Mutations in a nanobody designed against Chlamydia felis triosephosphate isomerase

Target sequence: MERKSYVFGNWKMHKTAEEAKDFLSVFCPFVKEISPASIVGIAPSFTTLSACCESIKKMDSSIWLGAQNVHQDSSGAFTGEVSLPMLQEFHVNFVLLGHSECRHIFHEEDSTIALKVGAAARSGVVPVLCIGETLETRESGTTKDVLSNQLILGLAQLPETASVIIAYEPVWAIGTGKVASTADVQEVHAFCREVLSRIFSKEKSETISILYGGSVKADNAEGFARCPDVDGLLVGGASLDPQVFANVVGNFNL

Starting nanobody (VHH) sequence: QGQLVESGGGLVQPGGSLRLSCADAGDISGTLMMAWYRQAPGKERELVARIISYDLTGYADFVKGRFTISRDNAKSTLYLQMNSLKPEDTAMYYCARFVTDRRTNEFRDYWGQGTRVTVSA

Backbone model:
Amino acid sequence: MERKSYVFGNWKMHKTAEEAKDFLSVFCPFVKEISPASIVGIAPSFTTLSACCESIKKMDSSIWLGAQNVHQDSSGAFTGEVSLPMLQEFHVNFVLLGHSECRHIFHEEDSTIALKVGAAARSGVVPVLCIGETLETRESGTTKDVLSNQLILGLAQLPETASVIIAYEPVWAIGTGKVASTADVQEVHAFCREVLSRIFSKEKSETISILYGGSVKADNAEGFARCPDVDGLLVGGASLDPQVFANVVGNFNL
Amino acid sequence: QGQLVESGGGLVQPGGSLRLSCADAGDISGTLMMAWYRQAPGKERELVARIISYDLTGYADFVKGRFTISRDNAKSTLYLQMNSLKPEDTAMYYCARFVTDRRTNEFRDYWGQGTRVTVSA
């Protein structure tokens, strides 16, 4: 039984609209040439979504467009926030929720993340729930406790029929150049799937894709592709250059 | 060690109602989620409803608004209110508790012995 495979780039706080157009003018042809089995996507900043949407359409590209966050309400007195109807105007396919930076720098709690996940699922935008343990958690031997809490609380509002993607990003590996071994990643992804089988049916848990993101580069992407429970990648810094990211896509899809 | 004891099952006509109860006499520290599962003869155990924290509920599609899961903190009891019962709801119903424990770094499940629900004319 094969799960859908994804390679998503999280641009974080990078790129203007013009830089995004330039990126896509090079990247879209690379992806078309690779013709990967994985669904390839990018998550630009809010101010860059419109330009990306137009470029993807113009290039007749199959690349998915994502957002880096969303508010759980469809509208309201939430200065600075972006709603799901706003994202849907740009044909956004997925939204990153609970990213480590949102959790640890901007202090988003699991209860808020759960509301966002539920709202995204009800709107038809695929929630990508991000989870991951800190180095302190890993060294203290409490990784399973932390990850099961993040999964259970973050998915609490999802119905059995909803689509969801999980992204495992150990905090100590994000943007550090440190990479977990493929064996360690496989073990954690398998545990996450075990937890999903309690939140949902066993059948549903086997269809949920779990992506890995922790300083992924072109030279390590192939190894992760061989892990039975790694269904794709969430790529940070290596997603910012079109040739580098295309190499990651290609090496994950060999 | 937790023990879960289900009650409230029985024979009921189609369209009828039952309220299942699950007494949770065990140590509830670390409990994130409780659930009702069912198993019909010759079929696999399937999720019916779950509750996270005390108010975040989820239901299997076949429930279609007919069942309500709830928990009474004061009584340490999980409930499943089943309305508009159909013959296909006939099954053994199990209460489950899922716990995490930072001290042991474990994710464990505990199950009751079940209570039988029979829906027939």

The site on the target, the glycolytic enzyme triosephosphate isomerase, was a largely helical surface spanning Gly141 to Leu158 and Phe191 to Ile199. In the starting model, the binder's CDR1 lay against target Asn149, Ile152, Arg198 and Ile199, CDR2 gathered around target Ala156, and CDR3 reached from target Gly141 and Asp145 across to Arg198. Residues were numbered sequentially along each chain, without an antibody numbering scheme.

All structures and binding outcomes were computational predictions, and none was measured experimentally. Each variant was built on the incumbent, meaning the best design up to that point, and compared with it. All mutations were in the binder.

The p.Phe107Gln variant was predicted to be a far weaker binder than the starting design. In CDR3, Phe107 had rested against target Ser148, Ile152, Phe191, Val195 and Arg198, whereas the glutamine variant could not be placed reliably on the target. A flexible polar amide was probably a poor substitute for an aromatic ring on this largely hydrophobic patch between helices.

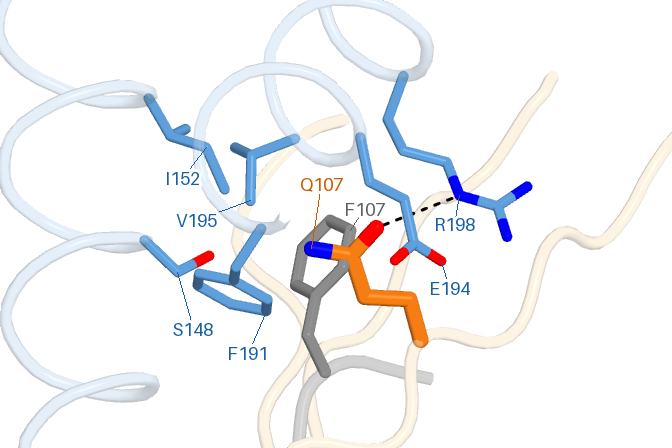
The p.Phe107Gln site, with the old side chain in gray, the new one in orange, and target residues including Ile152, Val195 and Arg198 in blue. In every panel, a dashed line is a polar contact in that particular model; the text goes by what most predictions agree on, which may be fewer bonds.

The variant combining p.Thr100Leu and p.Arg102Tyr in CDR3 was assessed next, and its predicted binding was far worse. Thr100 had formed a hydrogen bond to target Asp145, while Arg102 had made a salt bridge to the same carboxylate and leaned on target Thr142. No dependable bound structure emerged after the change. Depriving Asp145 of both the threonine hydroxyl and the positive charge was a plausible cause, although the two effects could not be separated.

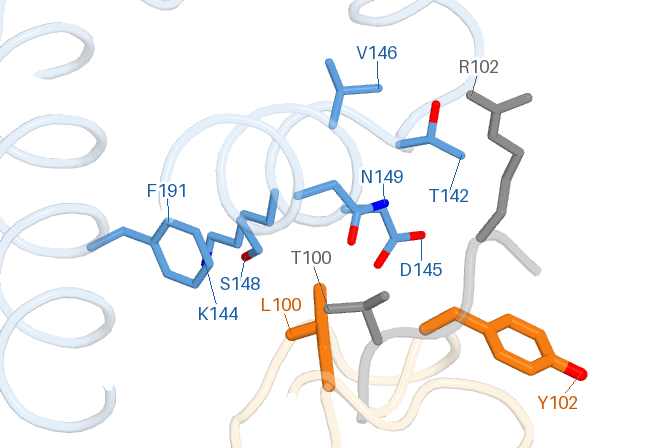
The p.Thr100Leu and p.Arg102Tyr sites, with target residues including Thr142, Asp145 and Asn149.

With p.Tyr54Asp in CDR2 and p.Thr104Arg in CDR3, predicted affinity increased, and this variant became the incumbent. Neither position made a persistent target contact before or after mutation. Elsewhere, binder Met33 exchanged its contact with target Arg198 for one with Ile152, binder Ile52 reached target Leu153, and binder Leu56 reached target Ala114, while binder Phe107 lost touch with target Phe191. These shifts suggested an indirect effect on how the loops settled, but they did not establish a cause or show which mutation mattered.

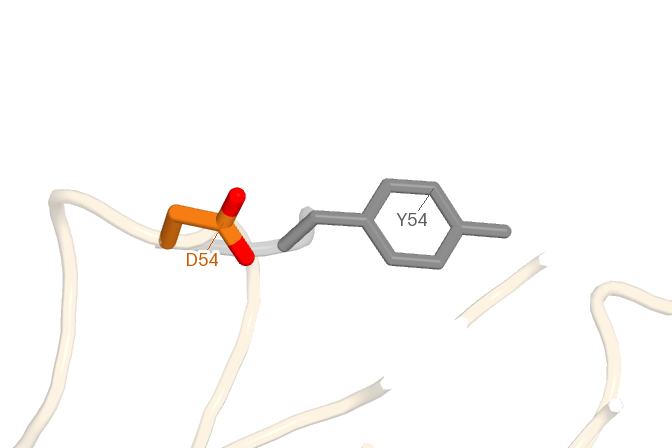
The p.Tyr54Asp site, with the old binder superimposed on the new pose and no target residue near enough to be drawn.

The variant carrying p.Phe107Trp and p.Asp109Trp was modelled as a far weaker binder than the incumbent. Phe107 had occupied the patch around target Ile152 and Val195, with a backbone hydrogen bond to Arg198, and its CDR3 neighbour Asp109 had formed a salt bridge with that arginine. With both tryptophans present, the binder's placement became uncertain. The bulky indoles may have crowded the site, the lost charge may have mattered, or both.

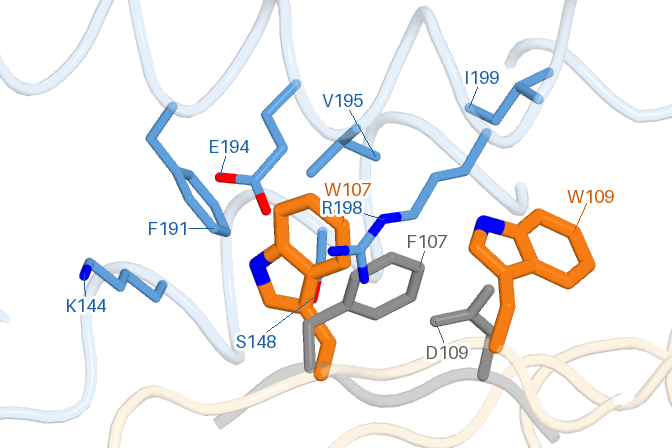
The p.Phe107Trp and p.Asp109Trp variant superimposed on the earlier design's pose, with target residues including Ser148, Val195 and Arg198.

When p.Arg108Tyr was compared with the incumbent, its computed binding was better, and the mutation was carried forward. Both arginine and tyrosine at this CDR3 position only grazed target Arg198. In CDR2, binder Arg50 gained a hydrogen bond to the backbone of target Leu155. Removing a positive charge near Arg198 might have eased repulsion, but the direct contacts did not explain the gain.

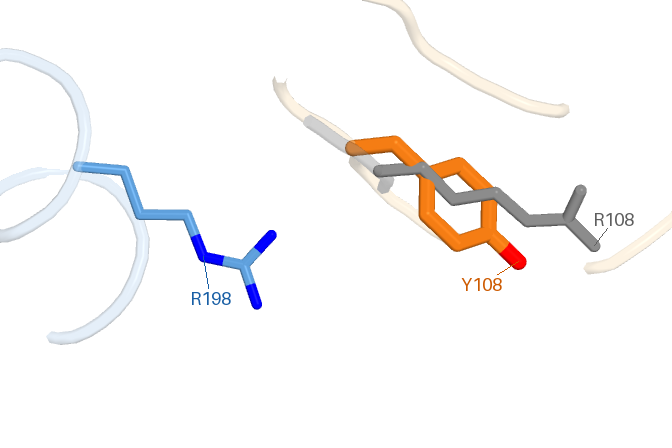
The p.Arg108Tyr site, with target Arg198.

With p.Thr57Ser in CDR2, predicted affinity decreased relative to the incumbent. Threonine had made only marginal contact with target Gln157, and serine was similarly peripheral to Ala156 and Gln157. The contacts offered no clear explanation, though the branched threonine may have helped to hold the local backbone in shape.

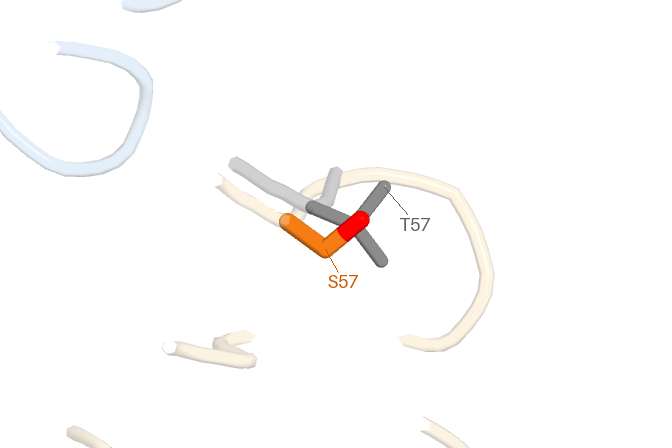
The p.Thr57Ser site, with no target residue near enough to be drawn.

The p.Asn105Leu variant was expected to bind far more weakly than the incumbent. Asn105 in CDR3 had formed hydrogen bonds to the backbone of target Gly141, Lys144 and Asp145, and had nestled against Gly141, Thr142 and Lys144. The leucine variant yielded no trustworthy complex. Leucine is close to asparagine in size but has no polar side-chain group, which suggested that hydrogen bonding at the start of this target helix was important.

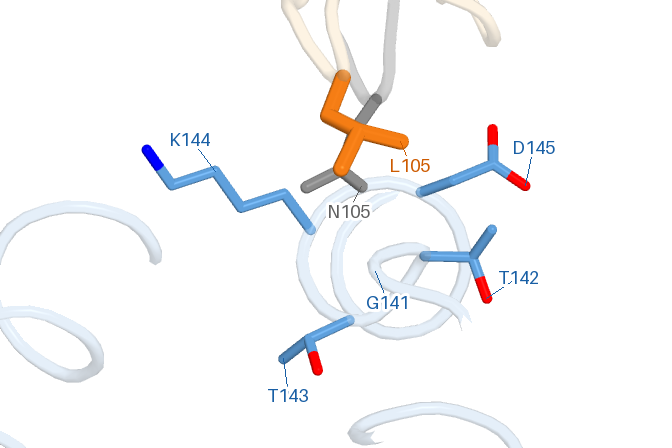
The p.Asn105Leu site, with target residues Gly141 to Asp145.

The pairing of p.Arg50Phe with p.Asn105Tyr was evaluated against the incumbent, and its modelled binding was far worse. Arg50 had made hydrogen bonds to the backbone of target Leu155, Ala156, Leu158 and Ile199, while Asn105 had engaged the backbone around Gly141 and Lys144. The variant had no well-defined position on the target. Aromatic rings probably could not reproduce either polar network, although this pair did not reveal the cost of each mutation.

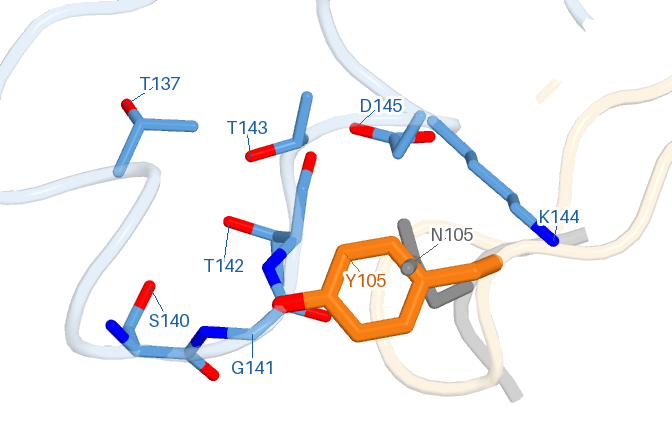
The p.Asn105Tyr site, with the variant superimposed on the earlier design's pose and target residues including Gly141, Thr142 and Lys144.

With p.Asp109Lys, computed affinity fell far below that of the incumbent. The aspartate had formed a salt bridge with target Arg198, and after the charge reversal no reliable binding arrangement was found. Lysine would have set one positive charge against another, so the loss of attraction, perhaps compounded by repulsion, was the likely cause.

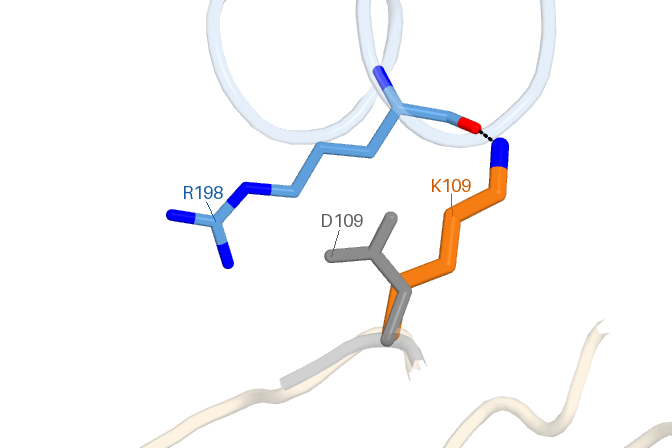
The p.Asp109Lys site, with target Arg198.

The p.Leu56Ile variant was predicted to be a stronger binder than the incumbent and replaced it. Leucine at this CDR2 position had touched target Ala114 and Gln157. Isoleucine kept Gln157 and met Ser111 and Leu115 in place of Ala114. Because the two side chains have the same size and similar hydrophobicity, the gain probably came from shape, with branching nearer the backbone giving a better fit against this target helix.

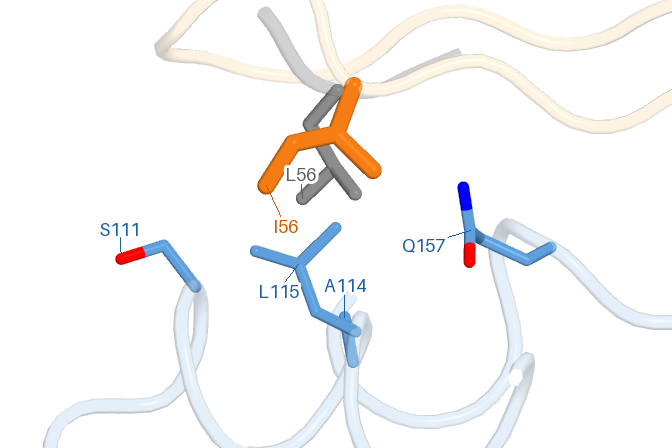
The p.Leu56Ile site, with target Ser111, Ala114, Leu115 and Gln157.

The p.Thr57His variant was set against the new incumbent, and its predicted binding was far worse. In that incumbent, the backbone of Thr57 formed a hydrogen bond to target Gln157. Histidine left only a glancing contact, and binder Ile56 also lost its packing against Gln157, although binder Tyr37 gained a hydrogen bond to the backbone of target Ile199. As with serine, the loss of threonine's branching may have unsettled this stretch of CDR2.

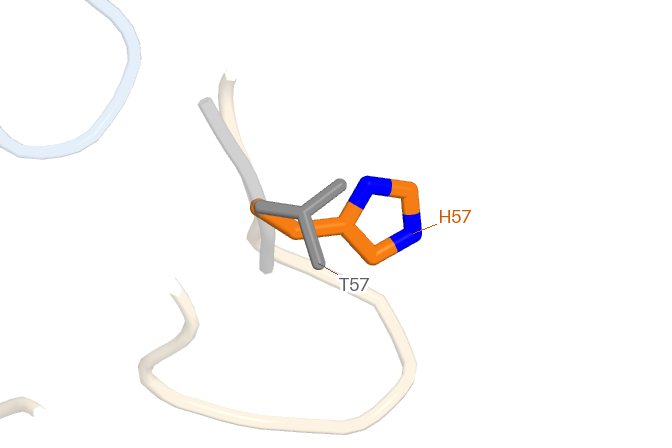
The p.Thr57His site, with no target residue near enough to be drawn.

With p.Gly58Tyr in CDR2 and p.Arg102His in CDR3, modelled affinity decreased sharply. Gly58 had scarcely met target Ala156 and Gln157, whereas tyrosine lay against Gln157, Leu158 and Pro159. His102 still touched target Thr142 and Asp145, but a hydrogen bond replaced the salt bridge. Binder framework residue Asp61 lost its contacts with target Pro159 and Thr161, and binder Met33 lost target Ile199. Either the added bulk or the weakened charge pairing could have been responsible.

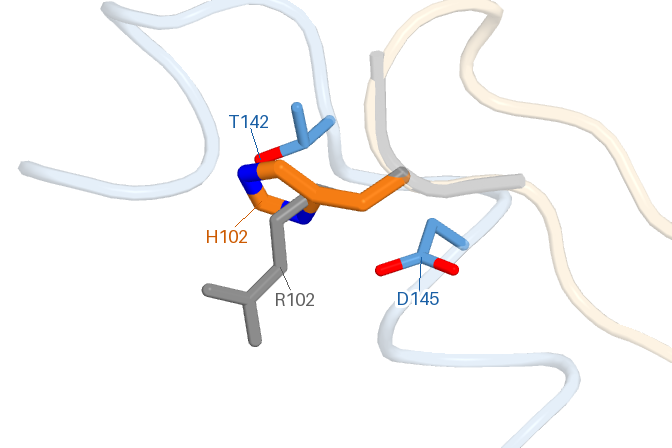
The p.Arg102His site, with target Thr142 and Asp145.

The variant with p.Ile56Thr and p.Arg102Lys was computed to be a far weaker binder than the incumbent. The smaller, more polar Thr56 retained target Gln157 but lost Ser111 and Leu115. Lys102 stayed against target Thr142 and Asp145, yet formed no salt bridge despite its charge. Hydrogen bonds from binder Arg50 to target Ile199 and from binder Thr57 to target Gln157 also disappeared, while binder Tyr37 engaged Ile199. Lost packing and lost ion pairing were both plausible contributors, and neither was isolated.

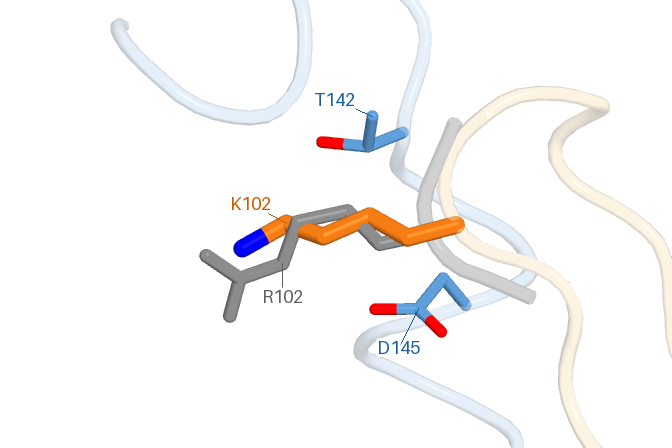
The p.Arg102Lys site, with target Thr142 and Asp145.

When p.Gly58Met was assessed, its predicted binding was far worse than the incumbent's. Methionine reached target Pro159 and Glu160, where glycine had only brushed Ala156 and Gln157. Binder Ile56 shifted from target Ser111 and Leu115 to Ala156, binder Ile52 lost target Leu153, and binder Tyr37 gained a hydrogen bond to the backbone of target Arg198. A large side chain here appeared to make its own contacts at the expense of existing CDR2 packing, a reading compatible with the earlier tyrosine variant.

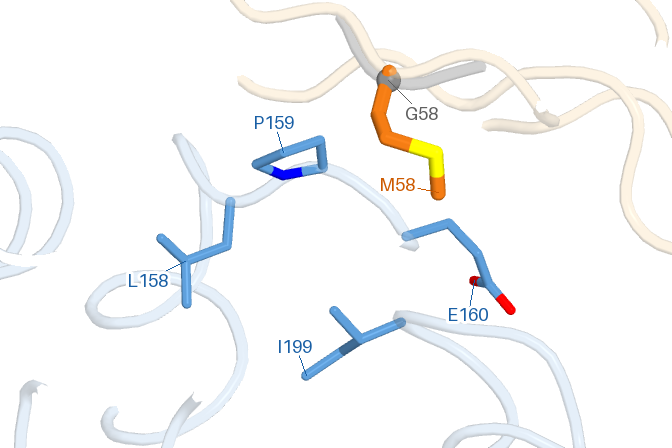
The p.Gly58Met site, with the old binder superimposed on the new pose and target Leu158, Pro159, Glu160 and Ile199.

With p.Ile52Leu and p.Asp54Asn in CDR2, expected affinity dropped far below that of the incumbent. Leu52 kept isoleucine's contacts with target Leu153 and Ala156, while Asn54 lost the aspartate's faint contact with Ser111. Binder Ile56 parted from target Ser111 and Leu115, and binder Arg50 lost its hydrogen bond to target Ile199, although binder Asp109 added packing against target Arg198. These conservative mutations seemed to disturb their neighbours, but their separate effects remained unknown.

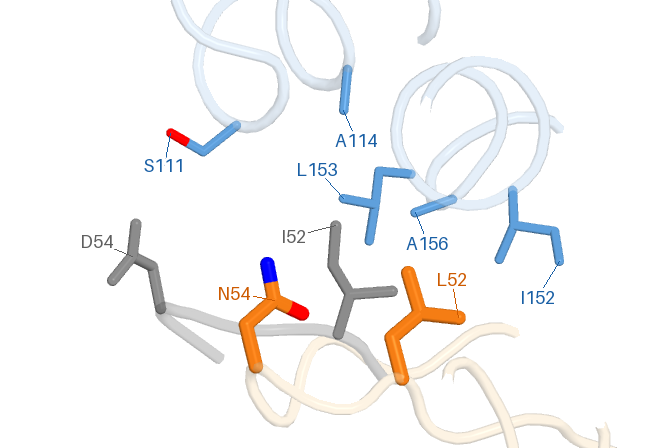
The p.Ile52Leu and p.Asp54Asn sites, with target residues including Ser111, Leu153 and Ala156.

The p.Arg102Phe variant was predicted to bind far more weakly than the incumbent. Phenylalanine remained against target Thr142 and made a backbone hydrogen bond to Asp145, but the salt bridge was gone. Binder Met33 and Phe98 also lost contact with target Ile199. This single mutation isolated position 102 and, consistently with the tyrosine, histidine and lysine variants, suggested that arginine's guanidinium group was especially suited to Asp145.

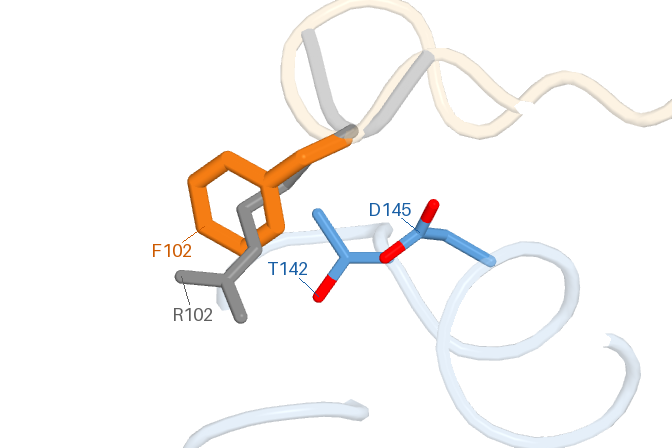
The p.Arg102Phe site, with target Thr142 and Asp145.

The p.Arg50Ile variant was compared with the incumbent, and its computed binding was far worse. Arg50 had rested on target Ala156 and formed hydrogen bonds to the backbone of Leu155, Ala156, Leu158 and Ile199. With isoleucine, the complex could not be modelled with confidence. Arginine can donate hydrogen bonds to carbonyls exposed near helix ends, and the inability of either isoleucine or phenylalanine to do so offered an explanation that fitted both variants.

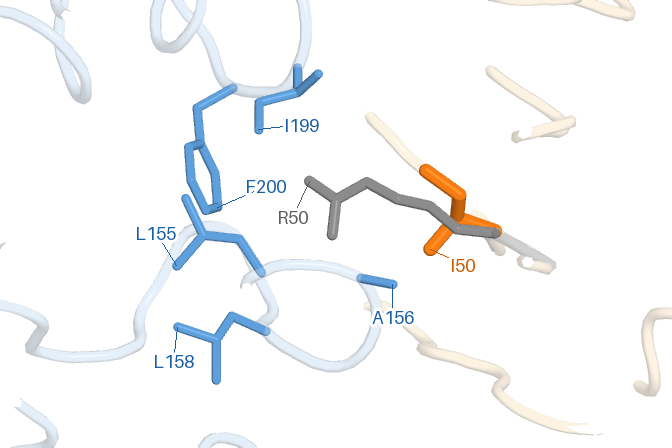
The p.Arg50Ile variant superimposed on the earlier design's pose, with target Leu155, Ala156, Leu158, Ile199 and Phe200.

The best design overall carried p.Tyr54Asp, p.Leu56Ile, p.Thr104Arg and p.Arg108Tyr. It was predicted to bind far better than the starting nanobody, and its interface was modelled with confidence.

Final nanobody sequence: QGQLVESGGGLVQPGGSLRLSCADAGDISGTLMMAWYRQAPGKERELVARIISDDITGYADFVKGRFTISRDNAKSTLYLQMNSLKPEDTAMYYCARFVTDRRRNEFYDYWGQGTRVTVSA

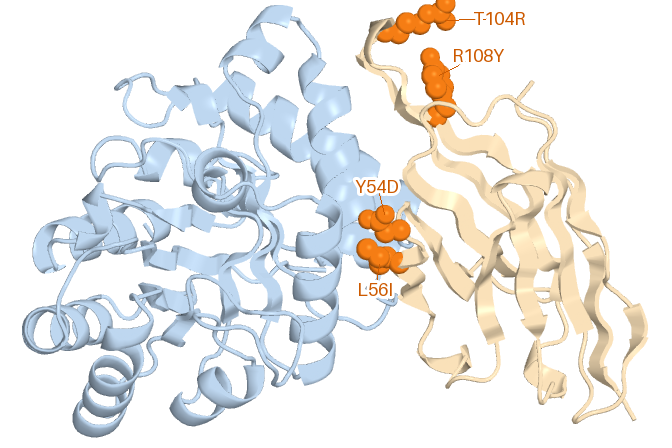
The whole final complex, with the target in pale blue, the binder in pale orange and the side chains that differ from the start as orange spheres.

Taken together, the predictions favored a hydrophobic centre flanked by specific polar contacts. At the centre, binder Phe107 covered target Ile152 and Val195, accompanied by Leu32, Met33 and Phe98, which were never varied. Around it, the preferred binder residues were arginine at 50 for the target backbone near Ala156 and Ile199, asparagine at 105 for the backbone from Gly141 to Asp145, arginine at 102 for Asp145, and aspartate at 109 for Arg198. Binder Thr100 also bonded to Asp145, although it was never changed alone.

In CDR2, the predictions favored isoleucine at 56 against target Leu115, threonine at 57 and glycine at 58, with Ile52 retained against target Leu153 and Ala156. Predicted gains came from refining side-chain shape at 56 and from positions with little direct contact, namely Tyr108 and the Asp54 and Arg104 pair. The changes to avoid, according to the models, were replacing the polar anchors with hydrophobic residues, reversing the charge facing target Arg198, exchanging the central phenylalanine for a polar amide, and adding bulk at binder positions 57 and 58.